Shaping a minibinder for UDP-glucose 4-epimerase

How can a small helical protein grip a surface made largely of loops? This site on UDP-glucose 4-epimerase from Alphaproteobacteria mixes hydrophobic side chains with arginines and exposed backbone. Covering nonpolar surface is generally favorable, but each polar group taken out of water needs a new partner.

The target sequence is: MNILVLGGGGFIGYHLVNELVTAGHAVTVVGRSRISARPLPTQVQYLSGELADSKLMRKILQGVDAVAHLVSGTVPSTGDKDPGKDVEINLLGTLSLLEDMAACGVKRILYLSSGGTVYGKPHEIPISESHILDPICSYGVVKVAIESYLKLYETKADLQPIVIRASNPYGPYQGNLGVQGIIGTYLNLALSRQPIEIWGDGSTVRDYIHVRDLVSLGVAALQSGRVGTYNGGSGTGTSVLHIAELVQEITGNPIPIVYKPHRSLDVPVSILDVERAKKDFNWNTKISLRDGIAGVWTWLKESNGSS

The 70-residue starting binder is: MSIEEVMEKVRENILRKLKEHGMSISEDMLEVILEDVLEFYEQSQQEIPMPDEDFIEMTKKQFEFYLERR

The predicted pose of the binder on its target:
Amino acid sequence: MNILVLGGGGFIGYHLVNELVTAGHAVTVVGRSRISARPLPTQVQYLSGELADSKLMRKILQGVDAVAHLVSGTVPSTGDKDPGKDVEINLLGTLSLLEDMAACGVKRILYLSSGGTVYGKPHEIPISESHILDPICSYGVVKVAIESYLKLYETKADLQPIVIRASNPYGPYQGNLGVQGIIGTYLNLALSRQPIEIWGDGSTVRDYIHVRDLVSLGVAALQSGRVGTYNGGSGTGTSVLHIAELVQEITGNPIPIVYKPHRSLDVPVSILDVERAKKDFNWNTKISLRDGIAGVWTWLKESNGSS
Amino acid sequence: MSIEEVMEKVRENILRKLKEHGMSISEDMLEVILEDVLEFYEQSQQEIPMPDEDFIEMTKKQFEFYLERR
């Protein structure tokens, strides 16, 4: 297939693009920056552009079989204090994209949503896709809004959306500058010989999925021709304290953990039910948390050893 | 804090640390760095009960360490 990946220079996008190329797809990447944040395969075309640029998007969409929409936000311009701008660009940019897809006859779209935010406070653990959507932050509200428009365009414009509600992905290139995710953060603290910091008692439980397992679901979903909403997670919960202990064990960092005052967090446990994805795509995770963290540690040491 | 306020403070810290090290970067590279920070911030809001001020301080310290290893 000819696949357009929006946000393909980002963390998840980098891994998805590589897996799509390995699976034999022709991939074009659109990102907002003039240069890709991460090194893309040489056969992949990188184009700089905005979702709302309909002239550009309609040109790019010619001959495209499917779109992977991974764009989730926009960095404010220097000095820009417009508090609604990110919502405007992301939501309105997506609506512009859907109109352009309809105009070009491109029906298949994978949308990366967030299983950590769209459900709000869980009424069940693990959380199934039938759970109500009750986001408790602006990020989740925007994700829910986009999911709702994808469903509307399914009936209105014969769109064929697949929504992946991802848990907490981690992996190589999630923090190639050292500022990414709790696992990457803890590994960087170990590399710099600083104590791991835990806000609160570390009892918060989340579902952590290795990015390669997440993007394997994305590839299967894009190849399937299915329509629907799928949780994309490990299906298991791990506390922040257990993450910190694994990092200390893997890295050999002996410095005692430092506990810091926490902010209120309304969701103490969030674990996704992934049975729908397992059944519909014959998909399962292959990378254990321990092996995944060890792999990121190796990557991090190699990246910093060469600079 | 709003996301805009957080990101502006992170931007200011990055530029200050570069100046302290006698360095500069292109606007494209700054945007790449800030896109990664934004992605982390958005994910962390539901993952970690970290106050925004601690997020800003943590990103500053990690960027400083990154510069020292260059």

All structures and binding outcomes here are computed predictions, judged by how a model rates the interface, and none is measured. Each round alters the incumbent, the best design so far. Substitutions are always in the binder, and the partners they contact belong to the target.

1. Glu8→Ala, Glu35→Asp, Glu39→Lys and Gln46→Thr come first. Glu8 and Glu39 only graze the target, while Glu35 hydrogen-bonds to target Ser33 and Gln46 lies against Thr117 and Cys137. The variant comes out far behind in the prediction, so the starting design stays. The model cannot place it reliably, leaving the cause open.

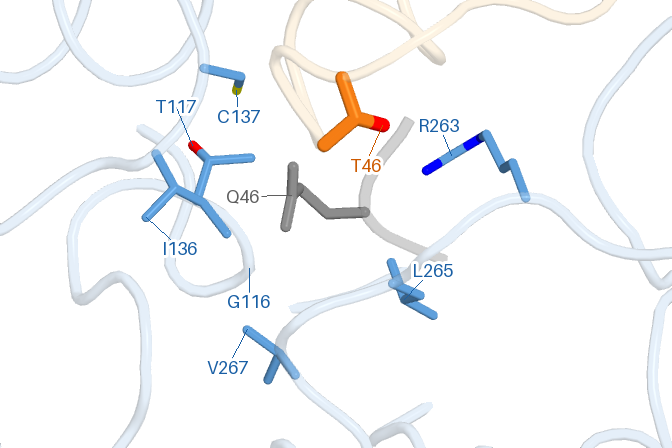
Gln46→Thr, overlaid on the earlier pose near target Thr117 and Cys137, with the old side chain gray, the new orange and target residues blue. Throughout, dashed lines are the polar contacts of just the one model drawn; the text follows the consensus of the predictions, so the two can differ.

2. This round combines Asp28→Asn, Asp36→Ser, Ile48→Val and Asp54→Gly. The aspartates form salt bridges with target Arg34, Arg38 and Lys260 respectively, and Ile48 touches Ile182 and Trp199. The set is predicted to be severely damaging. No dependable structure emerges, but removing the partners of those positive charges is a plausible cause.

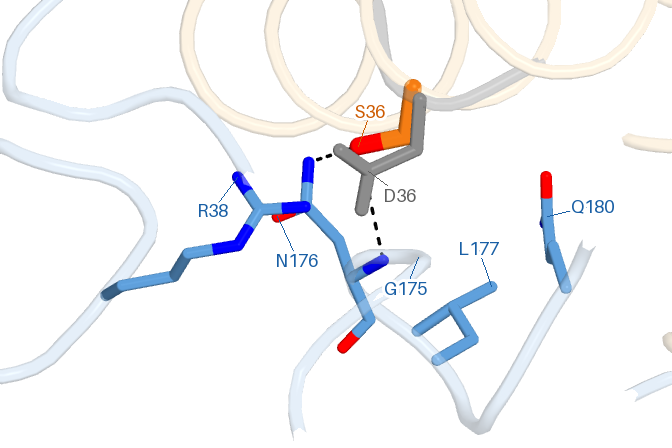
Asp36→Ser beside target Arg38 and Asn176.

3. Glu4→Ser and Val32→Trp change a helix 1 residue resting on target Pro83 and a helix 2 residue resting on Ala37. The pair is predicted to be beneficial and becomes the incumbent. Ser4 now meets target Pro76, while Trp32 spreads over Ile35, Ser36 and Ala37 and hydrogen-bonds to the Ile35 backbone. Fuller coverage of this loop may help, although neither substitution is tested alone.

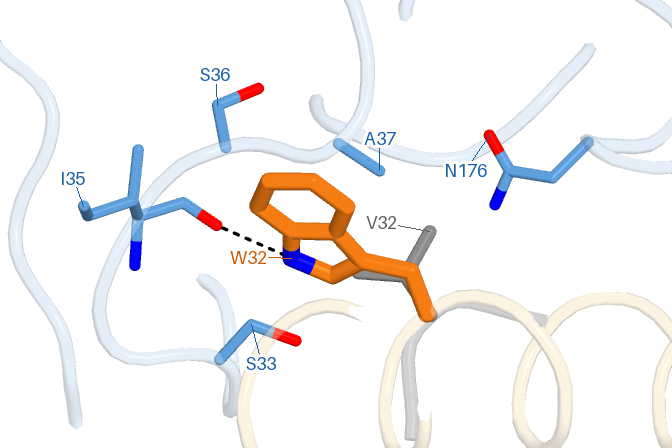
Val32→Trp beside target Ile35, Ser36 and Ala37.

4. In helix 3, Tyr66→Phe and Arg69→Leu replace a ring lying on target Leu177 and a side chain hydrogen-bonded to Asn188 and Asn304. The result is inferior by the score. Phe66 keeps its contact, whereas Leu69 merely leans on target Asn304, suggesting that the lost hydrogen bonds matter.

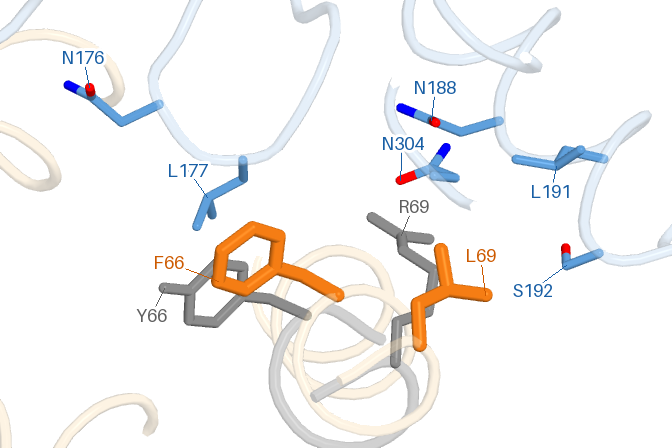
Arg69→Leu and Tyr66→Phe near target Leu177, Asn188 and Asn304.

5. Next come Arg11→His, Leu34→Ile, Glu47→Ile and Met50→Val. Arg11 hydrogen-bonds to target Pro76 and Thr78, Leu34 touches Val75, Glu47 bonds to Tyr208 and the Ile182 backbone, and Met50 brushes His262. The prediction puts this variant behind. The binder shifts, and neither His11 nor Ile47 keeps those bonds, a loss that Val50's new contact with target Trp199 may not repay.

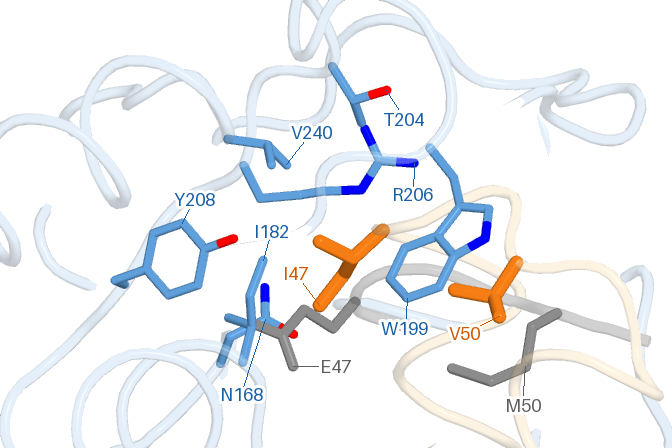
Glu47→Ile and Met50→Val near target Ile182, Trp199 and Arg206.

6. Glu42→Met and Gln62→Trp replace residues that hydrogen-bond to target Ser72 and Thr185, respectively. Together they are predicted to be deleterious. Trp62 covers target Val179, Thr185, Asn188 and Leu189, but both bonds disappear and the binder moves. Added bulk may cost more than it gains when it disturbs the surrounding fit.

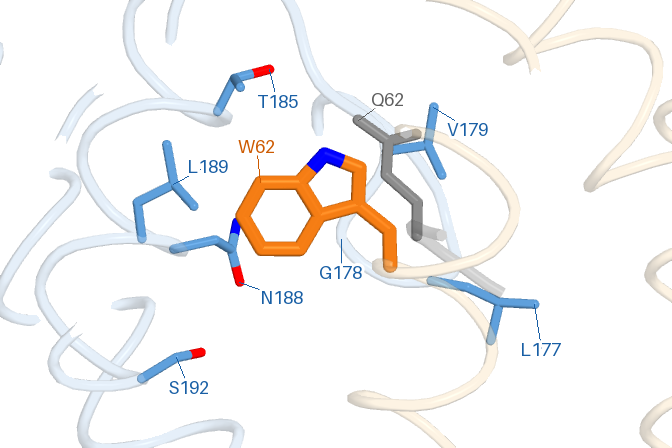
Gln62→Trp among target Val179, Thr185, Asn188 and Leu189.

7. Gln45→Ile and Phe63→Asn alter a residue against target Tyr139 and another that skims Leu177. By the score, the variant is markedly inferior. Ile45 meets target Cys137, Asn63 finds no lasting partner, and binder Glu35 and Gln46 lose hydrogen bonds. Phe63 might also support the binder's own fold, which these contacts cannot show.

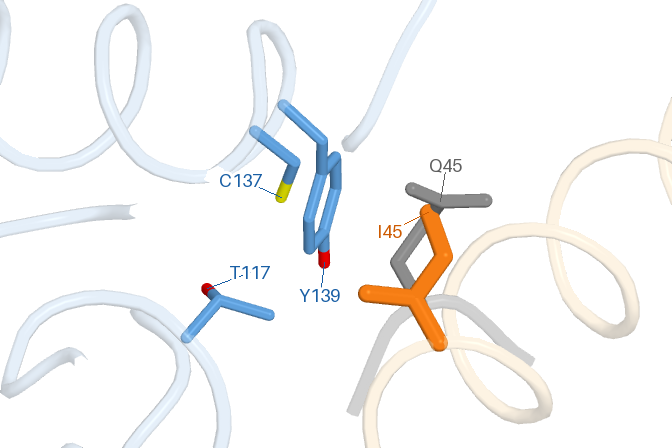
Gln45→Ile near target Thr117, Cys137 and Tyr139.

8. The substitutions are Glu8→Asn, Glu31→His, Asp36→Trp and Leu38→Gln. Both glutamates are peripheral, while Asp36 pairs with target Arg38 and bonds to Asn176, and Leu38 covers Gly73 through Val75. The combination is predicted to be strongly deleterious. In a shifted pose, Trp36 touches target Ala37, Asn176 and Leu177, and Gln38 bonds to the Thr74 backbone. These are probably poor replacements for a salt bridge and a nonpolar patch.

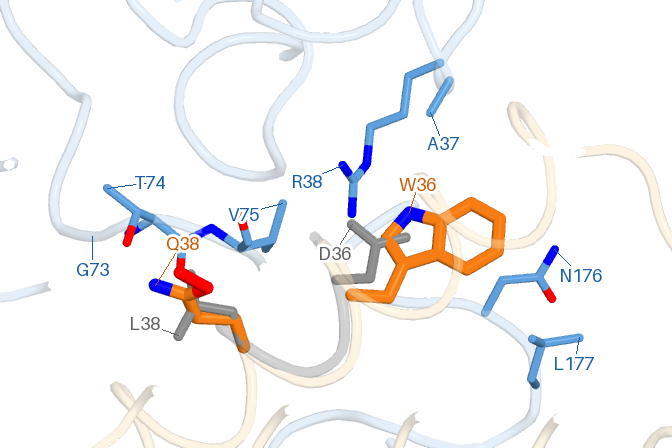
Asp36→Trp and Leu38→Gln near target Arg38, Thr74, Val75 and Asn176.

9. Gln46→Phe accompanies Phe65→Leu. Gln46 hydrogen-bonds to target Ser114, Asn168 and nearby backbone, and Phe65 rests on Leu189 and Gln194. This variant comes out ahead in the prediction and takes over as incumbent. Phe46 lies against target Thr117 and Ile136, keeping its backbone bond to Arg206, while Leu65 meets Ser192 and Gln194. Nonpolar packing may compensate for the lost bonds, though either substitution could supply the gain.

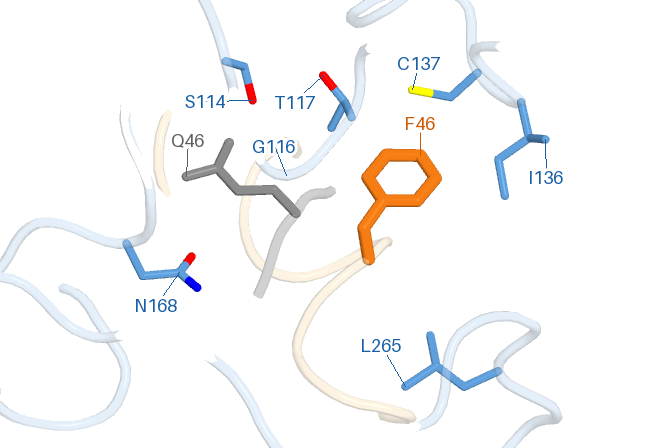
Gln46→Phe among target Ser114, Thr117, Ile136 and Asn168.

10. Glu42→Asp shortens a side chain on target Tyr139, and Tyr66→Lys replaces the ring on Leu177. The pair falls far behind in the prediction. Asp42 still reaches its partner, but Lys66 moves to target Gly178. A flexible, charged chain probably covers leucine less well than a ring does.

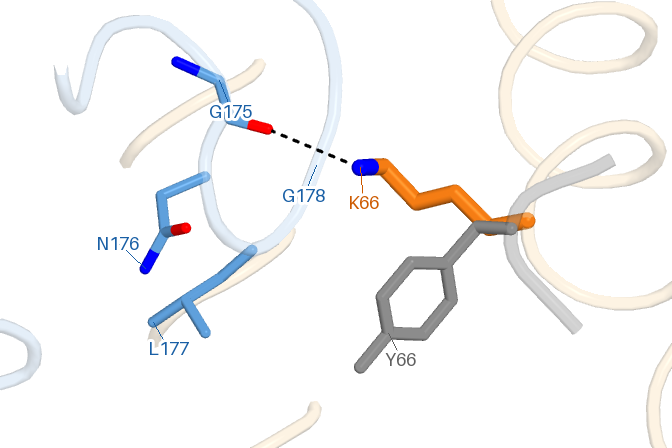
Tyr66→Lys beside target Leu177 and Gly178.

11. Glu39→Asp is paired with Arg69→Val. Glu39 has no consistent partner, whereas Arg69 hydrogen-bonds to target Asn188 and Ser192. The change is predicted to be damaging. Asp39 scarcely reaches target Ser72, and Val69 retains only contact with Asn304. As in round 4, arginine's reach and hydrogen-bond donors appear useful.

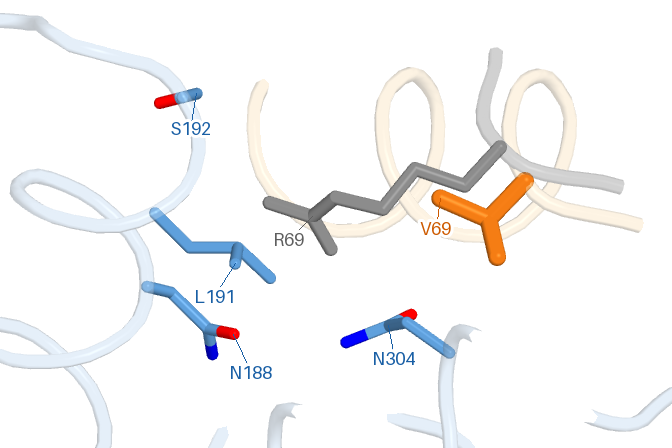
Arg69→Val near target Asn188, Ser192 and Asn304.

12. Trp32→His, Gln43→Glu, Glu47→Ile and Ile48→Thr arrive together. Trp32 covers the target loop around Ser36, Gln43 grazes Asn168, Glu47 bonds to Asn168, and Ile48 touches Ile182. The set is predicted to be advantageous and is carried forward. His32 bonds to the backbone of target Ile35 and Ala37, Glu43 bonds to that of Ile182, Ile47 nestles among Asn168, Ile182, Arg206 and Tyr208, and Thr48 meets Val240. Ile47 also featured in the losing round 5. It may fit better now because Glu43 supplies the backbone bond lost then.

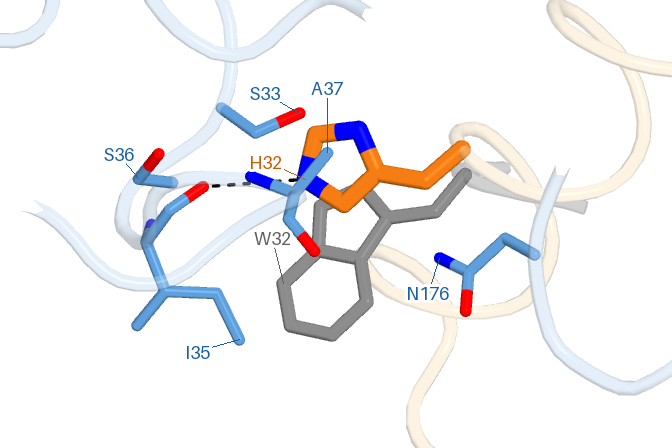
Trp32→His beside target Ile35, Ser36 and Ala37.

13. Met7→Phe and Tyr66→Pro change residues touching target Val75 and the Leu177–Gly178 stretch, respectively. The variant is greatly inferior by the score, and its placement is uncertain. Proline lacks the backbone hydrogen that a helix uses and may distort helix 3, though the bulkier Phe7 could also interfere.

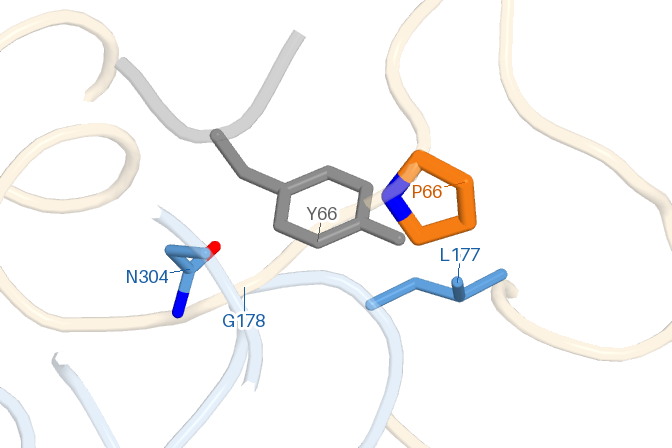
Tyr66→Pro, overlaid on the earlier pose near target Leu177 and Gly178.

14. This round introduces Ser2→Ala, Ile33→Tyr, Leu34→Tyr and Ile47→Val. Ser2 brushes target Asp82, Ile33 touches Leu177, Leu34 touches Val75, and Ile47 sits among Ile182 and its neighbors. The variant comes out behind in the prediction. Tyr33 adds target Val179, but Ala2 and Tyr34 lack stable partners and Val47 keeps only Ile182. Poorer packing at binder positions 34 and 47 is a reasonable explanation.

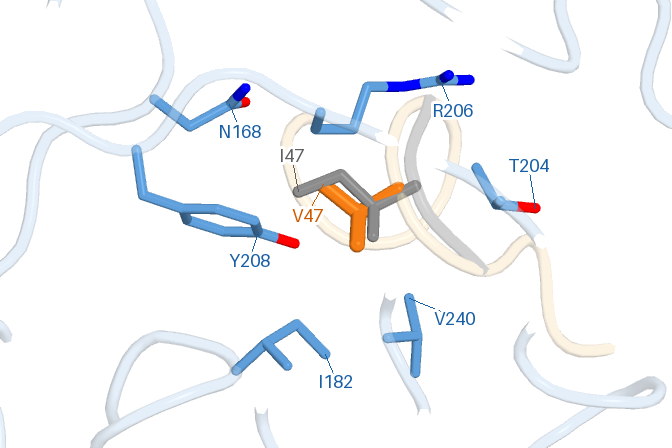
Ile47→Val among target Asn168, Ile182, Arg206 and Tyr208.

15. Ser44→Lys and Met50→Phe alter a residue with no regular contact and one lying on target Trp199. They are predicted to be highly deleterious. Lys44 reaches target Ile182 and Phe50 stays on Trp199, while binder Thr48 leaves target Val240 and binder Glu8 loses its bond to Thr78. These changes do not readily explain so large a drop.

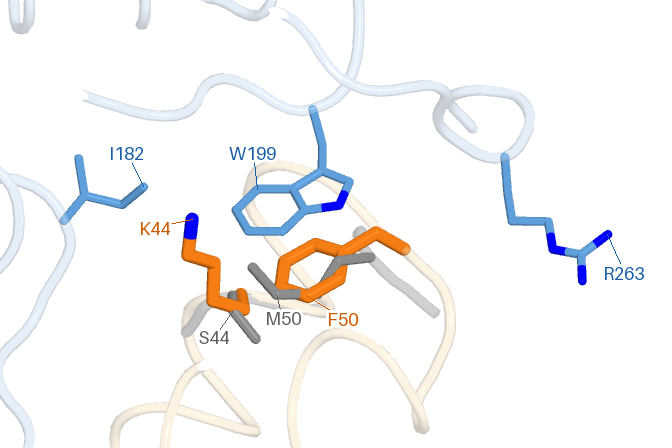
Met50→Phe and Ser44→Lys near target Ile182, Trp199 and Arg263.

16. Met58→Val and Arg70→Ser change another neighbor of target Trp199 and the binder's unengaged terminal residue. The pair is predicted to be roughly neutral, and the incumbent stays. Val58 still touches Trp199 and Ser70 only skims target Ser307, so the contact that matters is probably preserved.

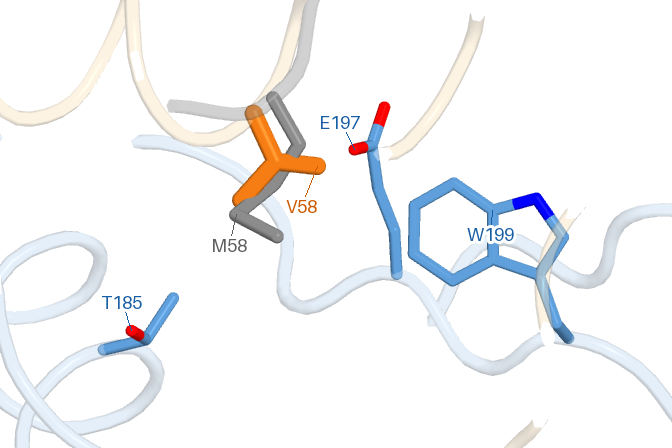
Met58→Val near target Thr185, Glu197 and Trp199.

17. Phe46→Asp and Pro49→Glu replace a ring now against target Gly116, Arg206 and Ser270 and a loop residue on Leu265. The result is inferior by the score. Asp46 gains a salt bridge to target Arg206, but Glu49 approaches the like-charged Asp201, and binder helix 1 loses contacts. Repulsion and lost ring packing may outweigh the new ion pair.

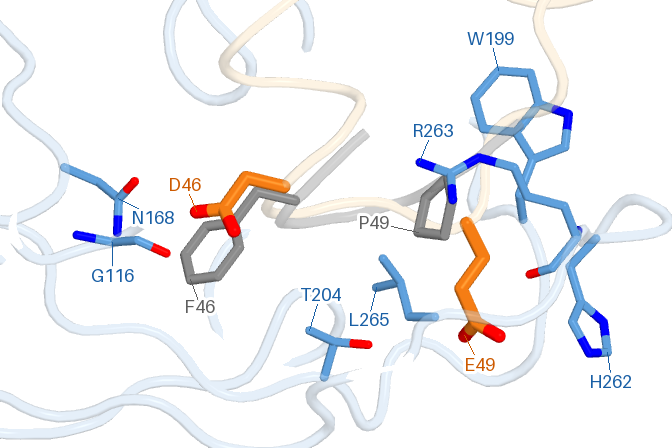
Pro49→Glu and Phe46→Asp near target Gly116, Trp199, Arg263 and Leu265.

The best design is the one from round 12, which stands far ahead of the start in the prediction. It carries Glu4→Ser, Val32→His, Gln43→Glu, Gln46→Phe, Glu47→Ile, Ile48→Thr and Phe65→Leu.

Its sequence is: MSISEVMEKVRENILRKLKEHGMSISEDMLEHILEDVLEFYEESQFITPMPDEDFIEMTKKQFELYLERR

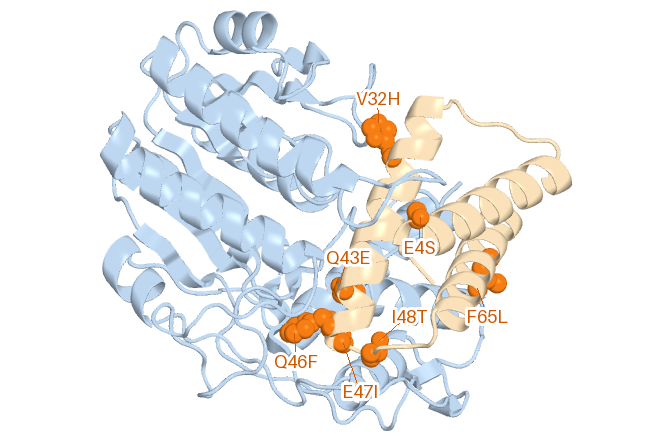
The whole final complex, with the target pale blue, the binder pale orange and side chains that differ from the start as orange spheres.

Because the substitutions come in groups, each position's preference is an inference. Along binder helix 2, the predictions favor a hydrogen-bonding ring at position 32 for the target loop at Ile35 to Ala37, an acid at 36 for target Arg38, and leucines at 34 and 38 over target Val75. At the helix's end, they favor Glu43 bonding to the target Ile182 backbone, alongside nonpolar Phe46 and Ile47 against target Arg206.

Further along, the favored binder surrounds target Trp199 with Met50, Asp54 and a nonpolar residue at 58, where methionine and valine both seem tolerated. It keeps Tyr66 on target Leu177 and a long hydrogen-bond donor, Arg69, for target Asn188 and Ser192. The predictions disfavor removing acids that face positive charges, placing an acid near target Asp201, putting proline in helix 3, and adding bulk that displaces established polar contacts.